Nanobody design against a Parapedobacter TNase-like protein

A tryptophan, one helical turn from a lysine, marks the site examined here on a TNase-like domain-containing protein from Parapedobacter. The site also takes in tyrosine-bearing loops and a strand with two aspartates. All structures and binding effects described here are inferred by computation, not observed.

Target sequence: MIFRVLILFLFLWESCAPRYLTGGVVRVADGDTFTLLIGKNQQRIRLYGIDCPERGQPYNRVATAFTKELLSSGPVKVREMDIDRYGRVVGIVYIADTINLNERLLEAGLAWHYTVYDRNPLWMAKEQEAREARRGLWTESGAVAPWHWRKGEKH

Starting nanobody: QVQLQESGGGLVQPGGSLRLSCAASGLTSSISIMGWFRQAPGKEREFVAMINWKRGPTDYADSVKGRFTISRDNGKNTVYLQMDSLKPEDTAVYYCAALRAYGGSPYDEDEYDSWGQGTQVTVSS

Predicted complex (target, then binder):
Amino acid sequence: MIFRVLILFLFLWESCAPRYLTGGVVRVADGDTFTLLIGKNQQRIRLYGIDCPERGQPYNRVATAFTKELLSSGPVKVREMDIDRYGRVVGIVYIADTINLNERLLEAGLAWHYTVYDRNPLWMAKEQEAREARRGLWTESGAVAPWHWRKGEKH
Amino acid sequence: QVQLQESGGGLVQPGGSLRLSCAASGLTSSISIMGWFRQAPGKEREFVAMINWKRGPTDYADSVKGRFTISRDNGKNTVYLQMDSLKPEDTAVYYCAALRAYGGSPYDEDEYDSWGQGTQVTVSS
């Protein structure tokens, strides 16, 4: 009885642990999307809770270059939050265990925060600070969110 | 799979109110966001309102802020859209949609996995 209870407890504990992915960055598609090589497998990563400018949108290249620079500055670790319908790992990305890429994009004014998914007070404050400081996207009034931009481009 | 059924549409005079309902069934524990979209004749489908299924935060299109309220009844797996101060420009087919546990944009209709059949709302001039 004692042995079986210990095994059950260990299994429950292990199933609750956060899942992290590590590997080499092999492609950066845009500011919020890149590909990680884990062994022989390529895994696309989507940044959790934020949205960067779309291809063709103002600041797309700036956000992409920003993400490339940070991803090249140290070891990359992705905390898996979800898997989306496209098979991408939706995650929080850490570089050198100290840099939070999702947060740094908000600070730089290179991303929108999806507060409906995640009411993170720090991320809300960082986006607001970037807006008030007119960084990146917030340099001009009337910045258009990526999903509005994509609809406009269809026509 | 999540199945969605809207109800509560109809004809109403300007300034009137309607409450739409969307009953969810199936794998409802997998839902992250419930949303309402609408499509007027000759126009593209547009975002109206959304609610985080588990946590409660909401958001609205600018055109409906202050007039529409989205809510959820936890016991009934149902989302409501209370529409007050209705205008002729609110005339549309209203769709309920579910976005499962993904990190995509909750404002983008293309990110939603499950859709109801739609319910007609007509605001007569």

Numbering runs sequentially along each chain, without an antibody scheme. Mutations are always in the binder, and each trial modifies the baseline, the best design so far. The starting design has no reliable modelled pose.

With E111->L in CDR3, the first trial is predicted to bind no differently. Neither the acidic nor the hydrophobic version settles on the target, so there are no contacts to compare. The baseline stays.

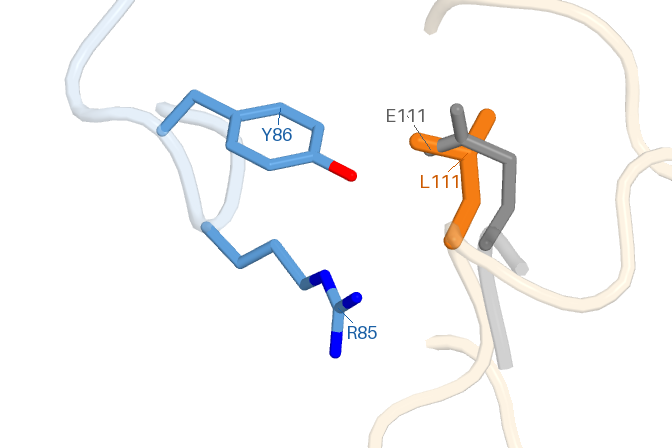
E111->L near target R85 and Y86, with the old side chain gray, the new one orange and target residues blue. In every panel, a dashed line is a polar contact in that particular model; only those that persist from model to model count as bonds in the text.

For R55->E in CDR2, the predicted outcome is no real change in affinity. Reversing this charge leaves the pose uncertain, and the mutation is dropped.

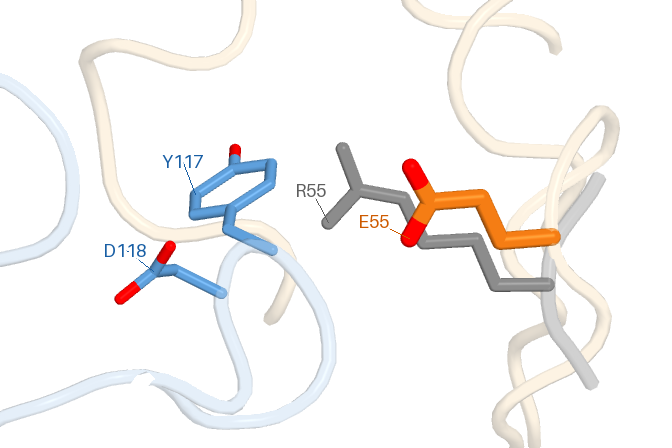
R55->E near target Y117 and D118.

Once S32->R in CDR1 and A101->Y in CDR3 are in the sequence, affinity is expected to be higher. A defined pose appears: R32 forms a salt bridge with target D82, and Y101 lies against target D84 and R85. An opposite charge and a broad ring plausibly suit this charged stretch, though their shares cannot be separated. The pair becomes the baseline.

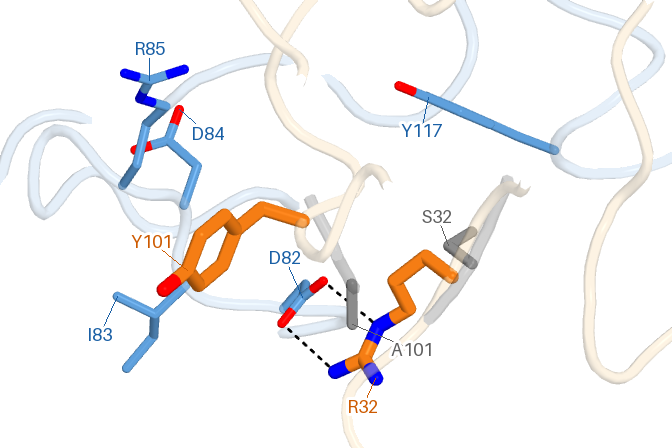
S32->R and A101->Y with target D82, D84 and R85.

The predicted effect of Y102->F in CDR3 is weaker binding. The tyrosine packs against target Y48, D82 and Y117, and its backbone hydrogen-bonds to D82. Phenylalanine loses that bond and the Y48 contact, while binder S105 gains a hydrogen bond to target Y114. The hydroxyl may help seat the ring, although it has no bond of its own in this baseline. Tyrosine stays.

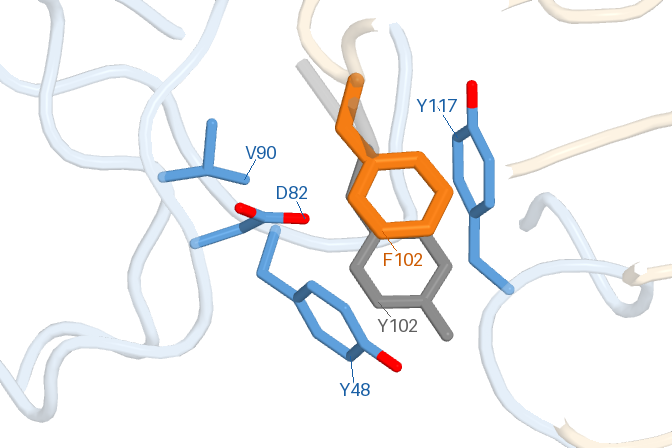
Y102->F among target Y48, D82, V90 and Y117.

The variant with Y101->F and G103->N, both in CDR3, has a computed affinity similar to the baseline's. F101 keeps target R85 but loses D84. N103 only grazes R85, whereas the glycine backbone bonds to target R46 and R88. Binder Y102 and G104 also lose backbone bonds, but Y102 reaches target G49 and V90, which may compensate. Neither mutation is kept.

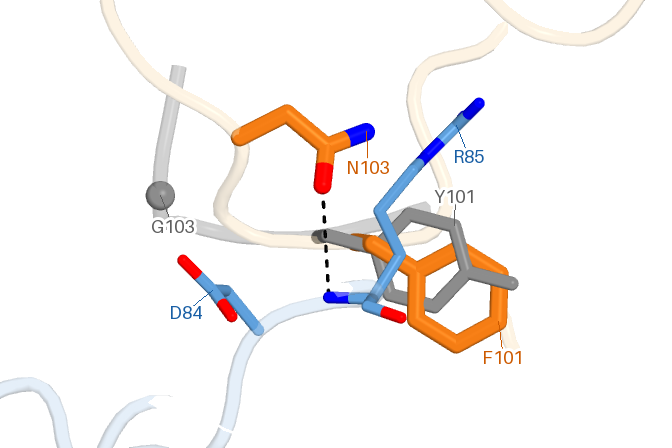
Y101->F and G103->N near target D84 and R85, with the old binder laid onto the new pose.

With N52->L in CDR2 and E111->W in CDR3, the nanobody is predicted to bind far worse. In the baseline, N52 hydrogen-bonds to the backbone of target V116 and Y117, and E111 bonds to target R85 and Y86. The variant has no dependable pose. Replacing polar partners with hydrophobic bulk is a plausible cause, but either mutation could be responsible, and both are discarded.

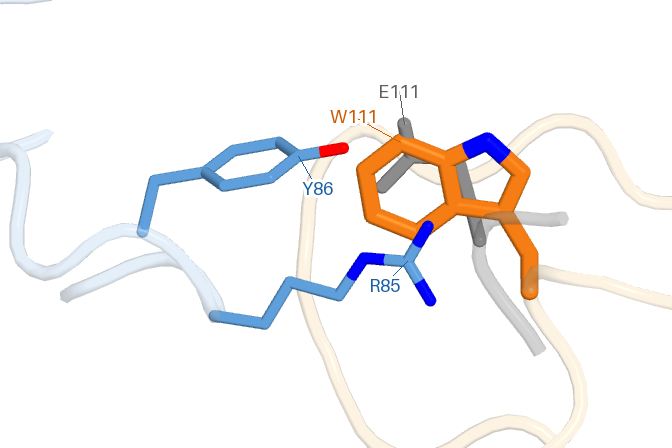
E111->W near target R85 and Y86.

For Y101->L, the prediction is a loss of affinity. The ring's contact with target D84 and R85 goes, along with any well-defined pose. Since phenylalanine is tolerated in the earlier pair, a flat aromatic face probably matters more than hydrophobicity alone. Y101 remains.

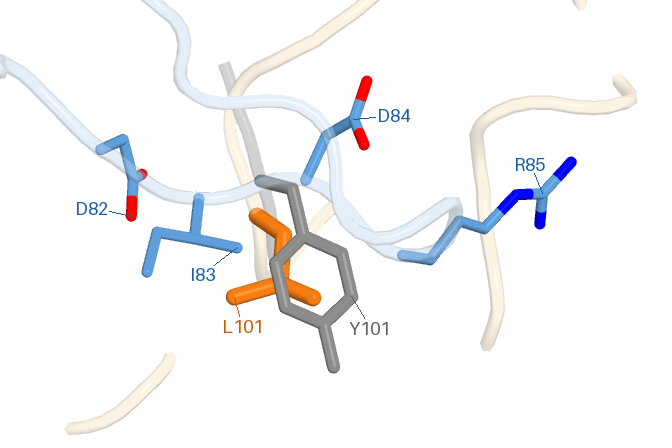
Y101->L beside target D84 and R85.

Once Y102->N is introduced, expected affinity is lower. Where tyrosine spans target Y48, D82 and Y117, asparagine yields no settled pose. A small polar group apparently cannot replace the large ring, and the baseline holds.

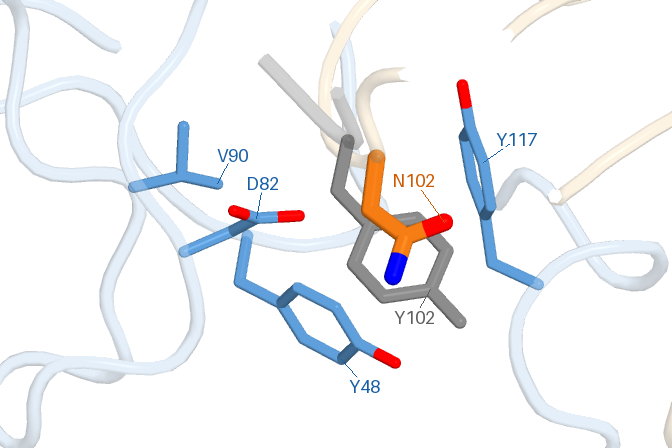
Y102->N among target Y48, D82, V90 and Y117.

I33->K in CDR1 is predicted to make binding neither stronger nor weaker. Isoleucine packs against target V116 and Y117; lysine keeps the Y117 contact and hydrogen-bonds to the V116 backbone. The pose shifts, with binder Y102 and G103 gaining contacts while R45, M50 and N52 lose some. These exchanges seem to cancel, and I33 stays.

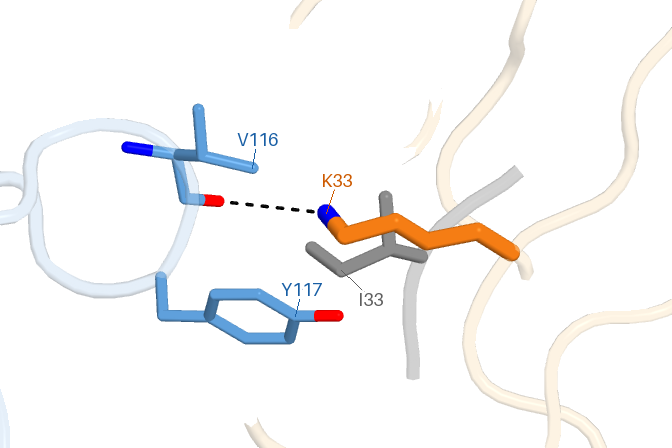
I33->K beside target V116 and Y117.

The variant carrying P57->N in CDR2 and R100->L in CDR3 has higher computed affinity than the baseline. N57 retains proline's packing against target V116 and R119 and adds a hydrogen bond to the V116 backbone, which proline has no donor for. Position 100 makes no lasting contact in either form. Elsewhere, binder D108 meets target W147, E111 forms a salt bridge with target R85, and Y102 gains target V90 but loses its D82 bond. Neither mutation is tested alone, and both enter the baseline.

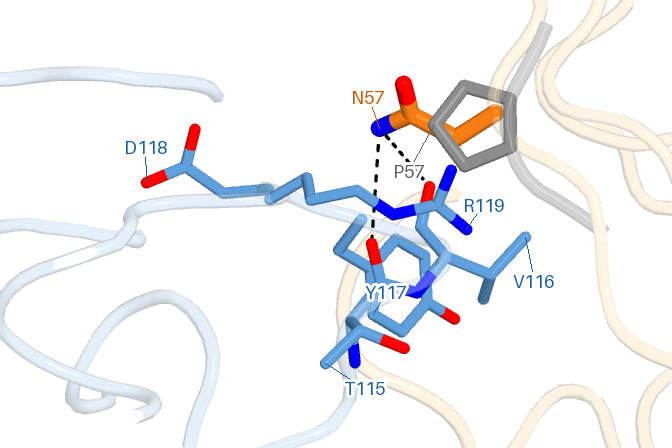
P57->N beside target V116 and R119.

With I33->V and N57->P, the interface is predicted to be weaker. The shorter valine keeps target Y117 but no longer reaches V116, and proline gives up the bond to the V116 backbone. This fits a useful role for N57, though the valine may share responsibility. Both are set aside.

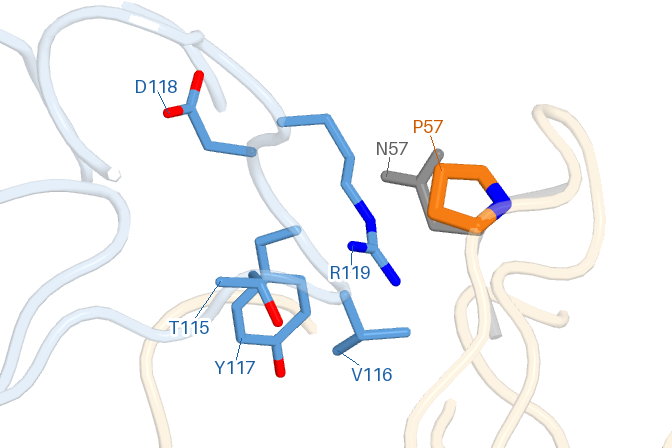
N57->P beside target V116 and R119.

For S105->L in CDR3, the predicted outcome is a large gain of affinity. Serine touches target Y114 and W147, while leucine packs against W147 alone, probably offering the indole a better hydrophobic partner. The effect spreads: binder R55 now hydrogen-bonds to target Y48 and the Y117 backbone, and Y101 gains contact with target D84, while binder I33, M50 and N57 stop packing against target V116. Some of the benefit may come from this resettling. L105 joins the baseline.

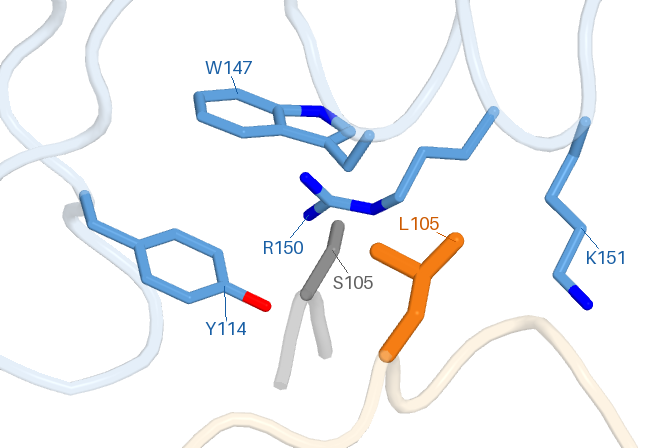
S105->L with target Y114, W147, R150 and K151.

Once D108->F and D113->R are in CDR3, affinity is expected to be much lower. The aspartates form salt bridges with target K151 and R85, respectively. F108 merely rests against K151, and R113, now carrying the same charge as R85, finds no stable partner. Binder D110 picks up K151, but that apparently cannot offset the losses, which include the E111 backbone bond to target R85. Both aspartates stay.

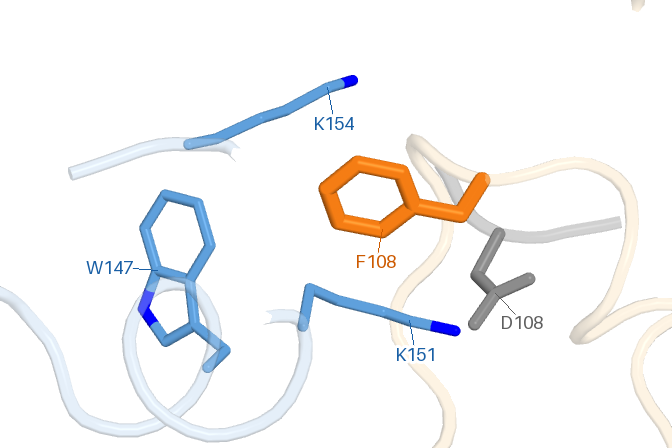
D108->F near target W147, K151 and K154.

The modelled effect of N57->S with P106->R in CDR3 is much weaker binding. N57 bonds to the backbone of target T115 and V116, whereas serine reaches only V116. R106 touches V116 as proline does, but may leave CDR3 less rigid. Despite new contacts elsewhere, binder R55 loses both its hydrogen bonds and G104 loses its bond to target Y117. The damage cannot be assigned to one mutation, and neither is kept.

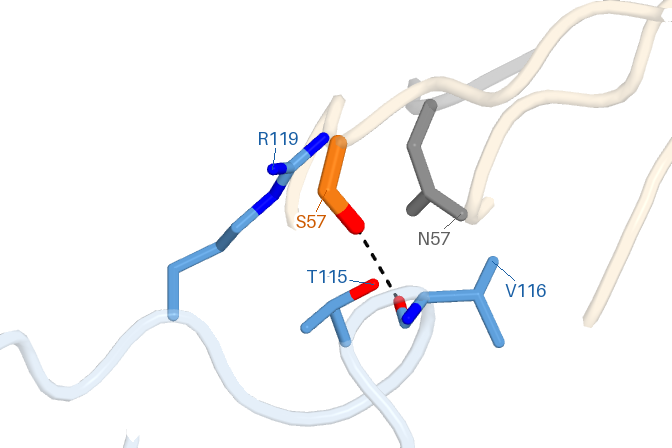
N57->S beside target T115, V116 and R119.

The variant with Y102->L and G104->M in CDR3 has far lower computed affinity than the baseline. Leucine keeps target D82 and Y117 but loses Y48, V90 and the hydrogen bond to the G49 backbone. M104 retains glycine's backbone bond to Y117 and adds packing against target R85 and Y86. The pose shifts, costing binder R55 its bonds and G103 its bond to target Y114. Losing the tyrosine fits the earlier trials, though methionine may contribute. Both mutations are dropped.

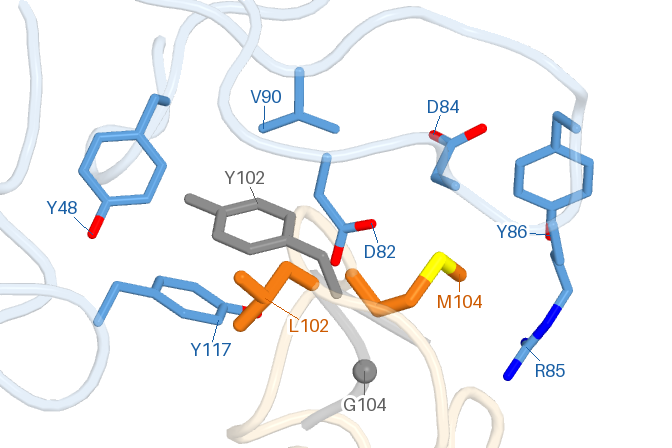
Y102->L and G104->M among target Y48, D82, R85, Y86, V90 and Y117.

The best design carries S32->R, P57->N, R100->L, A101->Y and S105->L. It has a confidently modelled interface and is predicted to bind far better than the start.

Final nanobody: QVQLQESGGGLVQPGGSLRLSCAASGLTSSIRIMGWFRQAPGKEREFVAMINWKRGNTDYADSVKGRFTISRDNGKNTVYLQMDSLKPEDTAVYYCAALLYYGGLPYDEDEYDSWGQGTQVTVSS

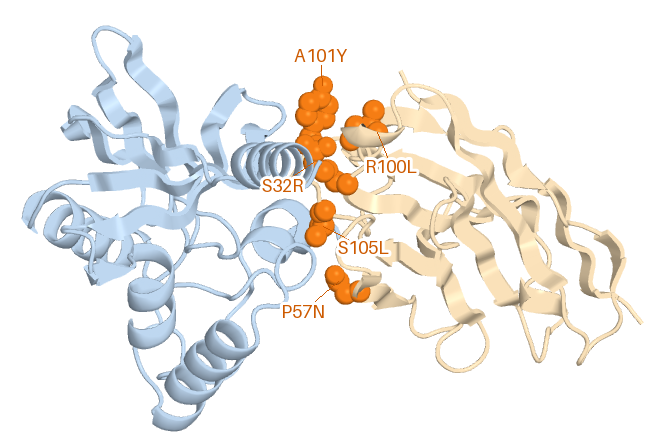
The final complex, with the target pale blue, the binder pale orange and side chains that differ from the start as orange spheres.

The predictions favor a binder with tyrosine at 102, set among target Y48, G49, D82, V90 and Y117, an aromatic ring at 101 against target D84 and R85, and leucine at 105 against target W147. These positions have the firmest support, since each is tested by a single mutation.

Paired mutations suggest matching the target's charges: binder R32 for D82, D108 for K151 and D113 for R85. The target's loop from Y114 to Y117 appears to want hydrogen-bond partners for its backbone, supplied by binder N52, R55 and N57, with the backbones of binder G103 and G104 bonding to the same loop and I33 and P106 packing against it. The modelled results argue against replacing Y102 or removing the ring at 101. More tentatively, they discourage hydrophobic replacements for N52, E111 or D108, a positive charge facing target R85, and losing the asparagine at 57.